# Interface mutations in a minibinder against an EthD family reductase

The binder covers a surface of an EthD family reductase where a helical segment lies beside β-strands. Leucines and an isoleucine give this surface a hydrophobic patch, bordered by acidic and polar side chains. All structures and outcomes described here are computed rather than measured, and real binding may differ.

Target sequence: MYKLVIIVPRQSVIHSLQEHWPKFLHLAERMPGLVRESHTRPHTYLYGMQRLELIQEFYFPDLPALEAALLSDVGQAAGSMLQEITGGRVTVLIAEHMEASLPIEATDAA

Starting minibinder, 85 residues: MSKREKERIRSIIILALFSKEAAIELAEIFDNASEEEKEQFRRDVKEIARKYKLKGKRKRVLKKIEKMVESGDGAKYIEAILAEL

In silico complex, binder last:
Amino acid sequence: MYKLVIIVPRQSVIHSLQEHWPKFLHLAERMPGLVRESHTRPHTYLYGMQRLELIQEFYFPDLPALEAALLSDVGQAAGSMLQEITGGRVTVLIAEHMEASLPIEATDAA
Amino acid sequence: MSKREKERIRSIIILALFSKEAAIELAEIFDNASEEEKEQFRRDVKEIARKYKLKGKRKRVLKKIEKMVESGDGAKYIEAILAEL
Repeated sequence: MYKLVIIVPRQSVIHSLQEHWPKFLHLAERMPGLVRESHTRPHTYLYGMQRLELIQEFYFPDLPALEAALLSDVGQAAGSMLQEITGGRVTVLIAEHMEASLPIEATDAA
Repeated sequence: MSKREKERIRSIIILALFSKEAAIELAEIFDNASEEEKEQFRRDVKEIARKYKLKGKRKRVLKKIEKMVESGDGAKYIEAILAEL
């Protein structure tokens, strides 16, 4: 599985970001081939000097599907909106995503 | 050239249409690329331009990236690319 990862750094003036973020999400959710999404807001830092506002992820079945979504009309419009609401202060990357469930400890079966 | 290397080249071109940070990375990767890799960049940019109907800003950015890969010099074109983003 592949994902588009959007990392927005904390900014001194971010009220515009919070106001417009829901509209961006509603637009981006329409990208073709989207499987799921994830929104992460940092709560408390244990370590690190760089501060983030949020991490948004969009999941696709494979790399061609992700790339086609970016180049679609919706993907192009969402990308333009992202640039506007972040003022260009954003990191965007494509990542291979692999995950596994941990085994559930079995109860005593007879 | 491996499948993963080809995919990385294509992906950074596409991301550069959307992000100043990705465009900076594109120019750096291109300038450090071998001639084989630079030729792959040229093929991928041409294919993207042919295959997709890019509009407005994305089309203008791609045009500058086309000039960059044809020139062989990322540093020469990075400011022109960033100006479109």

In the starting design, the binder's first helix places Ile14, Leu15 and Phe18 on the hydrophobic patch, while its Arg10 and Ser11 engage target Glu67. Binder Glu21 reaches target Thr91 from the second helix. A binder loop carrying Tyr52 and Lys55, followed by Arg58 in the fourth helix, lies along the target's helical segment. Each round mutates the best design so far.

## The polar rim and the first helix

Round 1 changes binder Glu21 to Asp and Arg58 to Gln, and the variant shows essentially unchanged predicted binding. The shorter Asp21 gives up the hydrogen bond to target Thr91. Gln58 only grazes target Gln76, whereas arginine hydrogen-bonds to target Ser80 and the backbone of Gln76 and Gly79. The binder also shifts, shedding some first-helix packing. These polar bonds appear dispensable, but the starting design is retained.

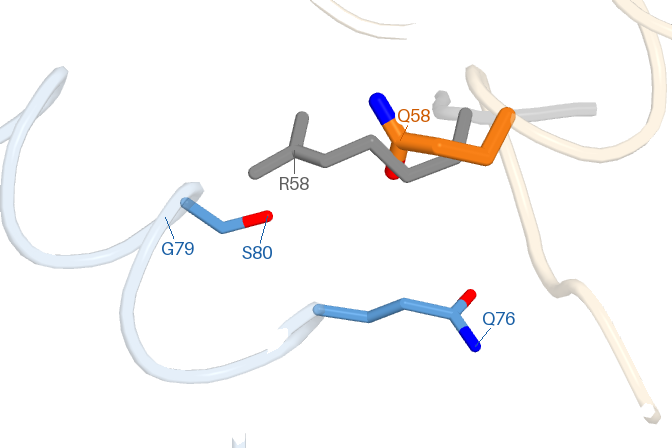
Binder Arg58 to Gln beside target Gln76, Gly79 and Ser80, with the old side chain in gray, the new one in orange and target residues in blue. Dashes in these pictures mark polar contacts in a single prediction; the discussion ignores those that don't recur across predictions.

When round 2 applies Ser11 to Glu and Arg58 to Gln, binding is expected to weaken. Binder Glu11 rests against target Leu63 and loses the serine's hydrogen bond to target Glu67, while Gln58 lies against target Gln76. Since Gln58 is tolerated in round 1, the likelier cause is the new carboxylate near an acidic target residue.

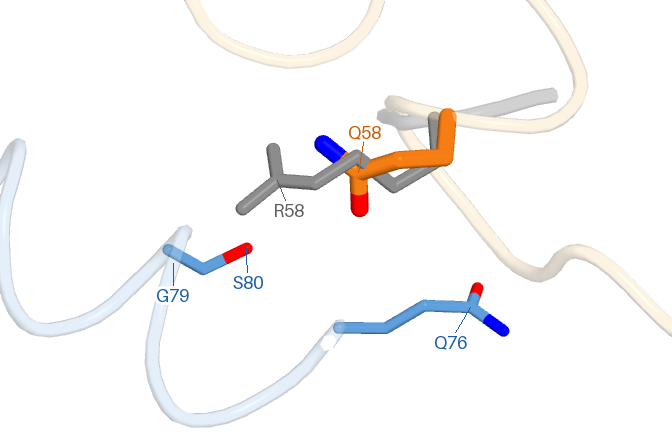
Binder Arg58 to Gln with target Gln76, Gly79 and Ser80.

In round 3, Ile14 to Trp with Glu21 to Gly is predicted to be highly unfavorable for binding. Binder Ile14 normally fits against target Glu67, Leu70 and Leu71, but this variant cannot be placed reliably. The indole may be too large for that space, and glycine may also loosen the second helix.

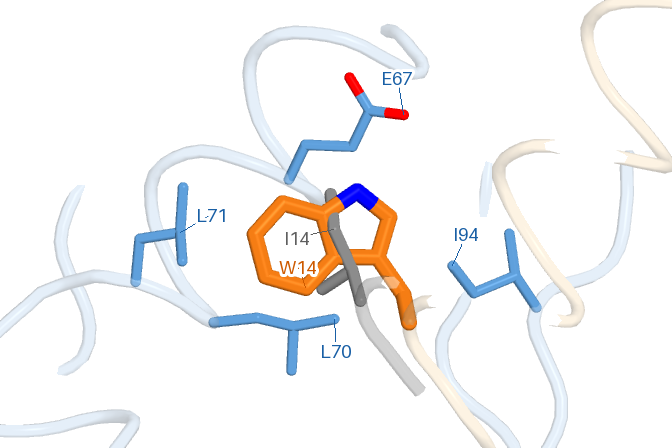
Binder Ile14 to Trp with target Glu67, Leu70, Leu71 and Ile94.

Round 4 combines Glu7 to Trp with Leu54 to Tyr, and the prediction is far worse. Beforehand, binder Glu7 leans on target Leu63, and Leu54 in the loop skims target Leu71 and Gln76. No dependable arrangement emerges afterward, so crowding by the larger rings is only a possible explanation.

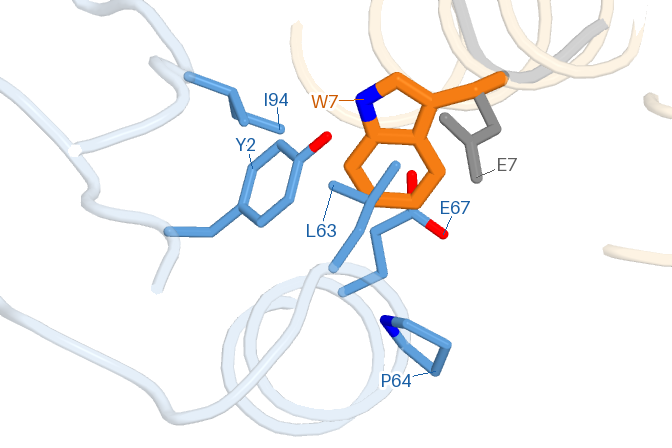
Binder Glu7 to Trp, overlaid on the earlier design's pose, with target Tyr2, Leu63, Pro64, Glu67 and Ile94.

The round 5 variant, Phe18 to Asp with Glu21 to Trp, shows greatly reduced predicted binding. The ring of binder Phe18 covers target Leu70, Gln76 and Gly79, and the variant has no well-defined position. Burying a charge in place of that ring is probably costly, although the bulky Trp21 may contribute.

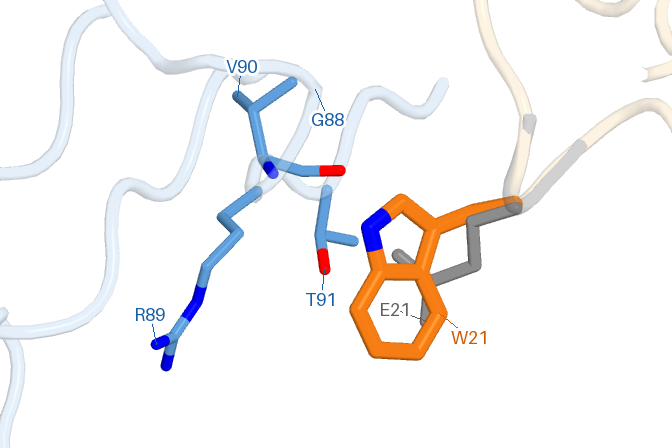
Binder Glu21 to Trp, overlaid on the earlier design's pose, with target Gly88, Arg89, Val90 and Thr91.

With Ser11 to Tyr and Glu21 to Ile in round 6, binding is expected to stay about the same. The original side chains' hydrogen bonds to target Glu67 and Thr91 disappear. In exchange, binder Tyr11 meets target Ile94, binder Phe18 reaches target Leu71, and binder Tyr52 hydrogen-bonds to target Glu67. Gains and losses seem to cancel, and neither mutation is kept.

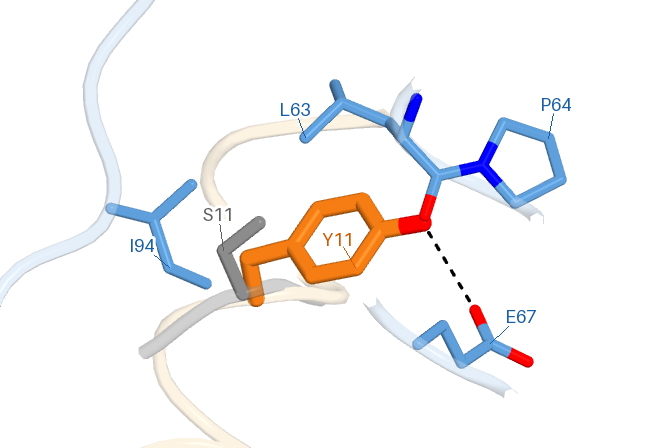
Binder Ser11 to Tyr with target Leu63, Pro64, Glu67 and Ile94.

In round 7, Ile14 to Phe with Glu21 to Gln is computed to be unfavorable. The binder's placement becomes uncertain, leaving no new contacts to interpret. Glutamine is close to glutamate in size, so suspicion falls on the rigid ring replacing isoleucine against target Leu70 and Leu71.

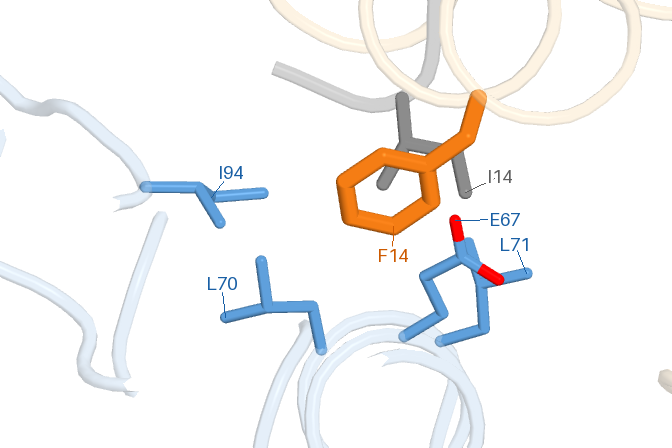
Binder Ile14 to Phe with target Glu67, Leu70, Leu71 and Ile94.

## The loop and the hydrophobic center

Round 8 changes Leu54 to Lys and Lys55 to Ser in the binder loop, and the prediction is worse. Lys55 ordinarily forms a salt bridge with target Asp73 and a backbone hydrogen bond with target Gln76. Serine cannot supply the charge, and Lys54 puts a charge where leucine approaches target Leu71. Either could matter, as the resulting complex is poorly defined.

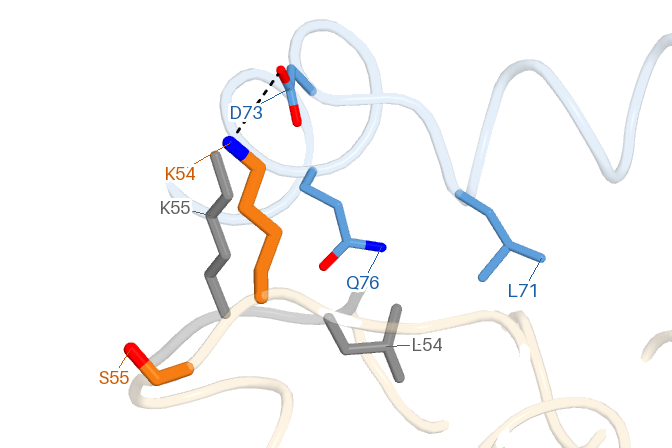
Binder Leu54 to Lys and Lys55 to Ser with target Leu71, Asp73 and Gln76.

The round 9 variant, Ile14 to Val with Phe30 to Tyr, shows improved predicted binding. Valine, still β-branched but one carbon smaller, keeps target Glu67 and Leu71 and releases Leu70. Binder position 30, in the second helix, makes no lasting contact before or after. The binder shifts, bringing its Phe18 onto target Leu71 while its Glu7, Arg10 and Leu15 lose some packing. The smaller side chain may let the helix settle better, though an indirect effect of Tyr30 is also possible. Both mutations are carried forward.

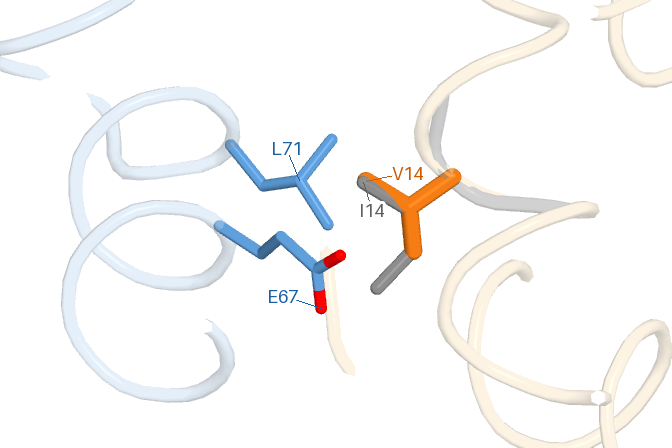
Binder Ile14 to Val, with the old binder overlaid on the new pose, beside target Glu67 and Leu71.

When round 10 applies Val14 to Tyr and Phe18 to Thr, binding is expected to weaken sharply. These binder residues, a helical turn apart, together cover target Leu70 and Leu71, and the variant finds no convincing fit. Tyrosine probably overfills one site while threonine leaves the other underfilled.

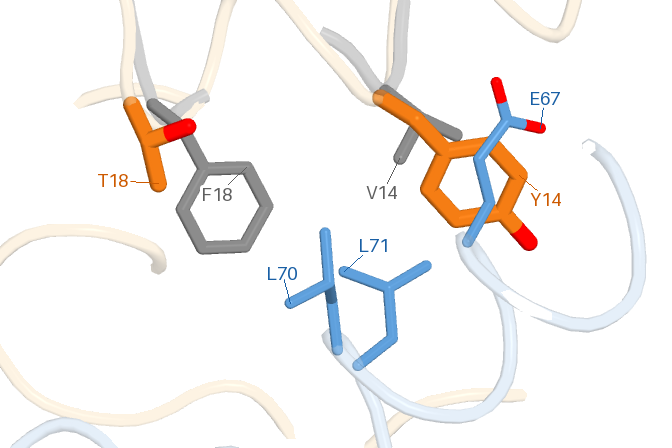
Binder Val14 to Tyr and Phe18 to Thr, overlaid on the earlier design's pose, with target Glu67, Leu70 and Leu71.

In round 11, Glu47 to Asp with Arg58 to Gln is predicted to be favorable. Binder Arg58 has by now lost steady contact with the target, whereas Gln58 rests on target Gln76. Binder position 47, in the third helix, holds no contact in either form. The binder moves again: its Glu7 meets target Leu63 and hydrogen-bonds to target Tyr2, its Val14 reaches target Leu70, and its Ser11 loses the bond to target Glu67. Designs with Gln58 bring no gain in rounds 1 and 2, so the benefit may depend on the altered pose or on Asp47. This variant becomes the best design so far.

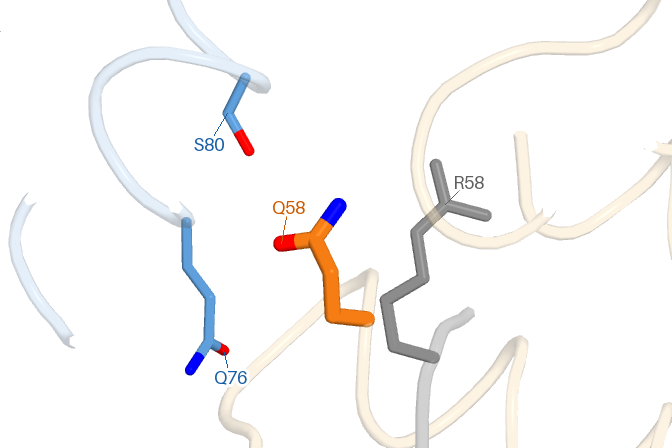
Binder Arg58 to Gln with target Gln76 and Ser80.

Round 12 pairs Arg10 to Ala with Phe18 to Val, and the prediction is far worse. Alanine cannot form the salt bridge from binder Arg10 to target Glu67. Valine is hydrophobic but probably too small to span target Leu70, Leu71, Gln76 and Gly79 as the ring does. The variant has no reliable position, and the two losses cannot be separated.

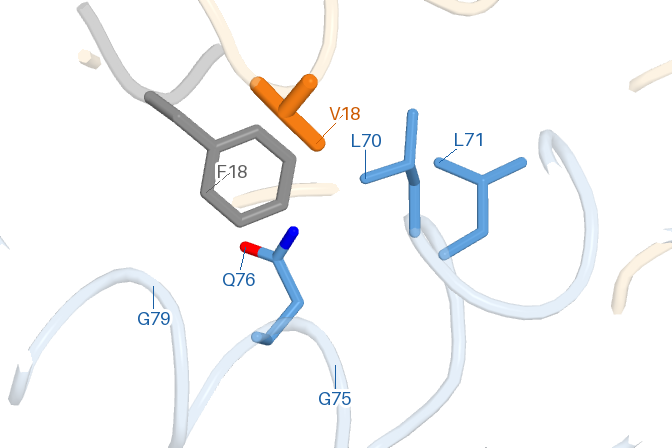
Binder Phe18 to Val with target Leu70, Leu71, Gly75, Gln76 and Gly79.

The round 13 variant, Glu7 to Tyr with Tyr52 to Val, shows much weaker modelled binding. In the best design so far, binder Tyr52 lies across target Glu67, Ala68 and Leu71 and hydrogen-bonds to that glutamate. Valine has neither the reach nor the hydroxyl, and replacing Glu7 may also disturb contacts with target Tyr2 and Leu63. Where this variant sits is unresolved.

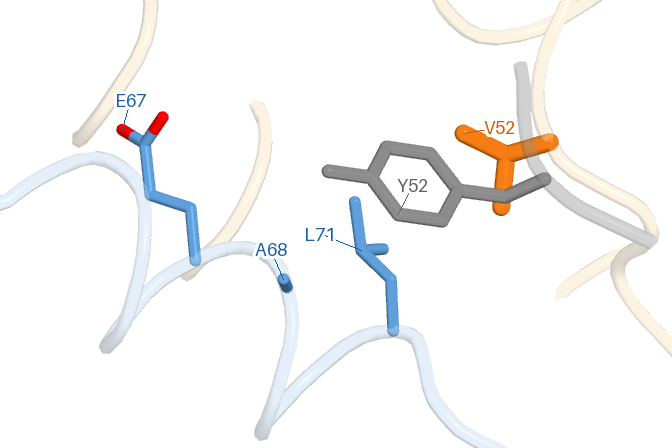
Binder Tyr52 to Val with target Glu67, Ala68 and Leu71.

With Val14 to Leu and Phe18 to Leu in round 14, binding is expected to weaken. Binder Leu14 trades target Leu70 for Ile94, which binder Ser11 now also contacts. Leu18 keeps target Leu70 and the backbone hydrogen bond to target Gln83, but loses target Leu71, Gln76 and Gly79. Both positions remain hydrophobic, suggesting that shape matters here as well.

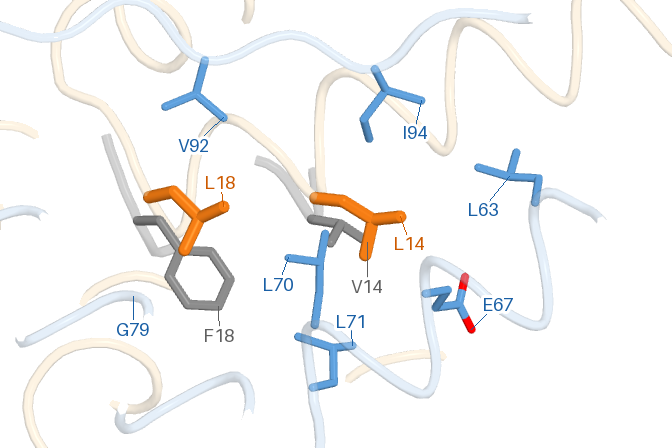
Binder Phe18 to Leu and Val14 to Leu with target Leu63, Glu67, Leu70, Leu71, Gly79, Val92 and Ile94.

## The edges near target Leu63 and Gln83

In round 15, Glu7 to Pro with Ser11 to Thr is predicted to be strongly unfavorable. Binder Pro7 loses target Tyr2 and Leu63, while Thr11, like the serine, only brushes the target. Farther away, binder Phe18 leaves target Gly79 and binder Tyr52 leaves target Glu67. Proline lacks a backbone amide hydrogen and threonine is a modest helix former, so the first helix may be distorted.

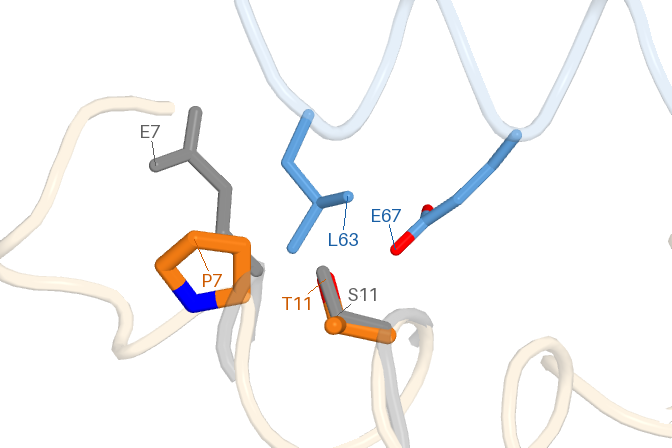
Binder Ser11 to Thr and Glu7 to Pro, with the old binder overlaid on the new pose, beside target Leu63 and Glu67.

Round 16 changes Lys20 to Thr and Glu21 to Gln in the second helix, and the prediction is far better. Binder Lys20 has no stable partner on the target, whereas Thr20 hydrogen-bonds to target Gln83. Position 21 stays peripheral, its faint contacts moving from target Val90 and Thr91 to Gln83 and Gly88. Binder Phe18 exchanges target Leu71 and Gln76 for Leu4 on a strand. Binder Lys51 gains a salt bridge with target Glu67 and binder Gln58 bonds to the backbone of target Gln76, although binder Glu7 loses its bond to target Tyr2.

Short or neutral polar groups plausibly suit the uncharged amide of target Gln83. Thr20 makes the more direct contact, and Gln21 also occurs in the poorer round 7 variant, but neither is tested alone. Both are carried forward.

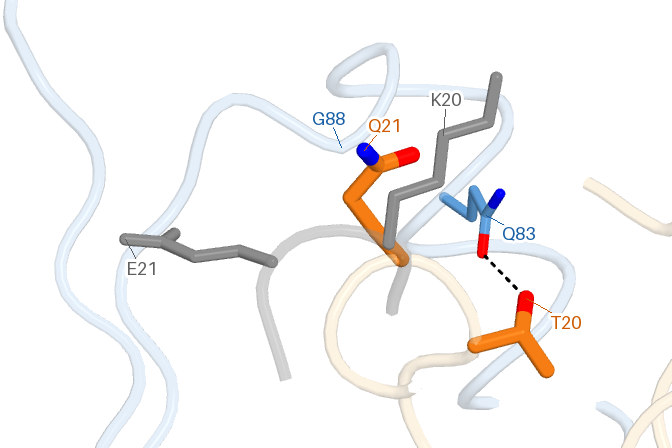
Binder Glu21 to Gln and Lys20 to Thr, with the old binder overlaid on the new pose, beside target Gln83 and Gly88.

The round 17 variant, Glu7 to Gln with Lys57 to Pro, shows reduced predicted binding. Binder Gln7 still lies against target Leu63, and position 57 merely swaps a glancing contact with target Gln83 for one with Ser80. Target Glu67 loses binder Lys51 and Tyr52 while gaining hydrogen bonds from binder Ser11, and binder Leu17 reaches target Leu71. Proline in the fourth helix may displace the preceding loop, though the lost charge at position 7 could also matter. Neither mutation is kept.

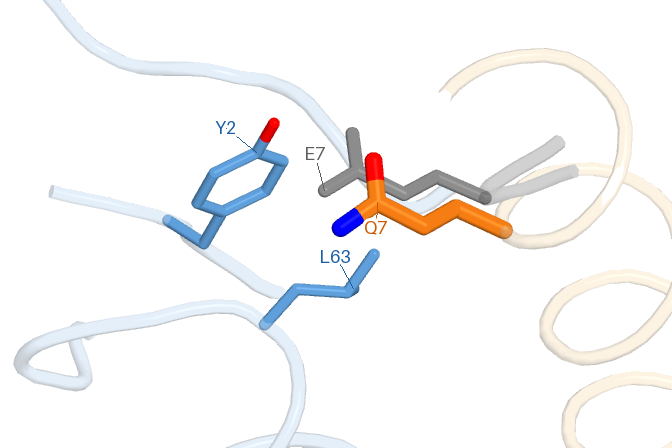
Binder Glu7 to Gln with target Tyr2 and Leu63.

## The interface as a whole

The best design overall comes from round 16 and is predicted to bind far better than the start, with a confidently modelled interface. It carries Ile14 to Val, Lys20 to Thr, Glu21 to Gln, Phe30 to Tyr, Glu47 to Asp and Arg58 to Gln.

Final sequence: MSKREKERIRSIIVLALFSTQAAIELAEIYDNASEEEKEQFRRDVKDIARKYKLKGKQKRVLKKIEKMVESGDGAKYIEAILAEL

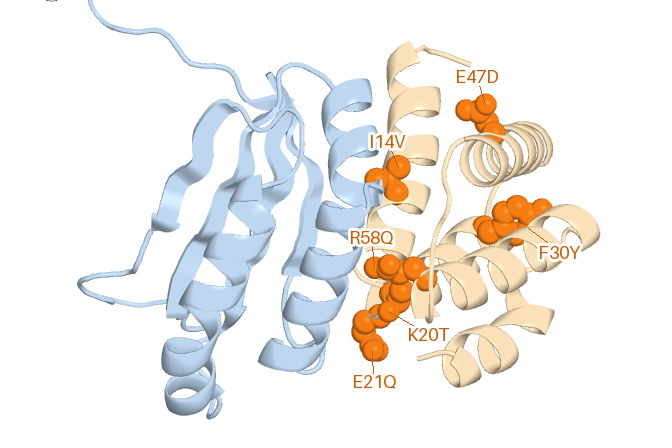
The whole final complex, with the target in pale blue, the binder in pale orange and side chains that differ from the start as orange spheres.

Because the mutations come in pairs, preferences at single positions are inferences. At the center, the predictions favor a small branched side chain at binder position 14 against target Leu70 and Leu71, and phenylalanine at 18 over target Leu4, Leu70, Gly75 and Gly79. Binder Leu15, never varied, covers target Leu93 and Ile94.

Around this center, the favored design matches target acids with positive charges: binder Arg10 and Lys51 with target Glu67, binder Lys55 with target Asp73, and binder Arg4 with target Glu96. Binder Tyr52 supplies a ring for target Leu71 and a hydrogen bond for target Glu67, and binder Glu7 rests on target Leu63. Neutral polar residues, binder Thr20 and Gln58, meet target Gln83 and Gln76 respectively.

The predictions argue against aromatic residues at binder position 14, smaller or charged replacements for Phe18, an acid at 11, and rings or proline at 7. They likewise disfavor designs that remove the side chain of Arg10, Tyr52 or Lys55, or that introduce proline just after the binding loop.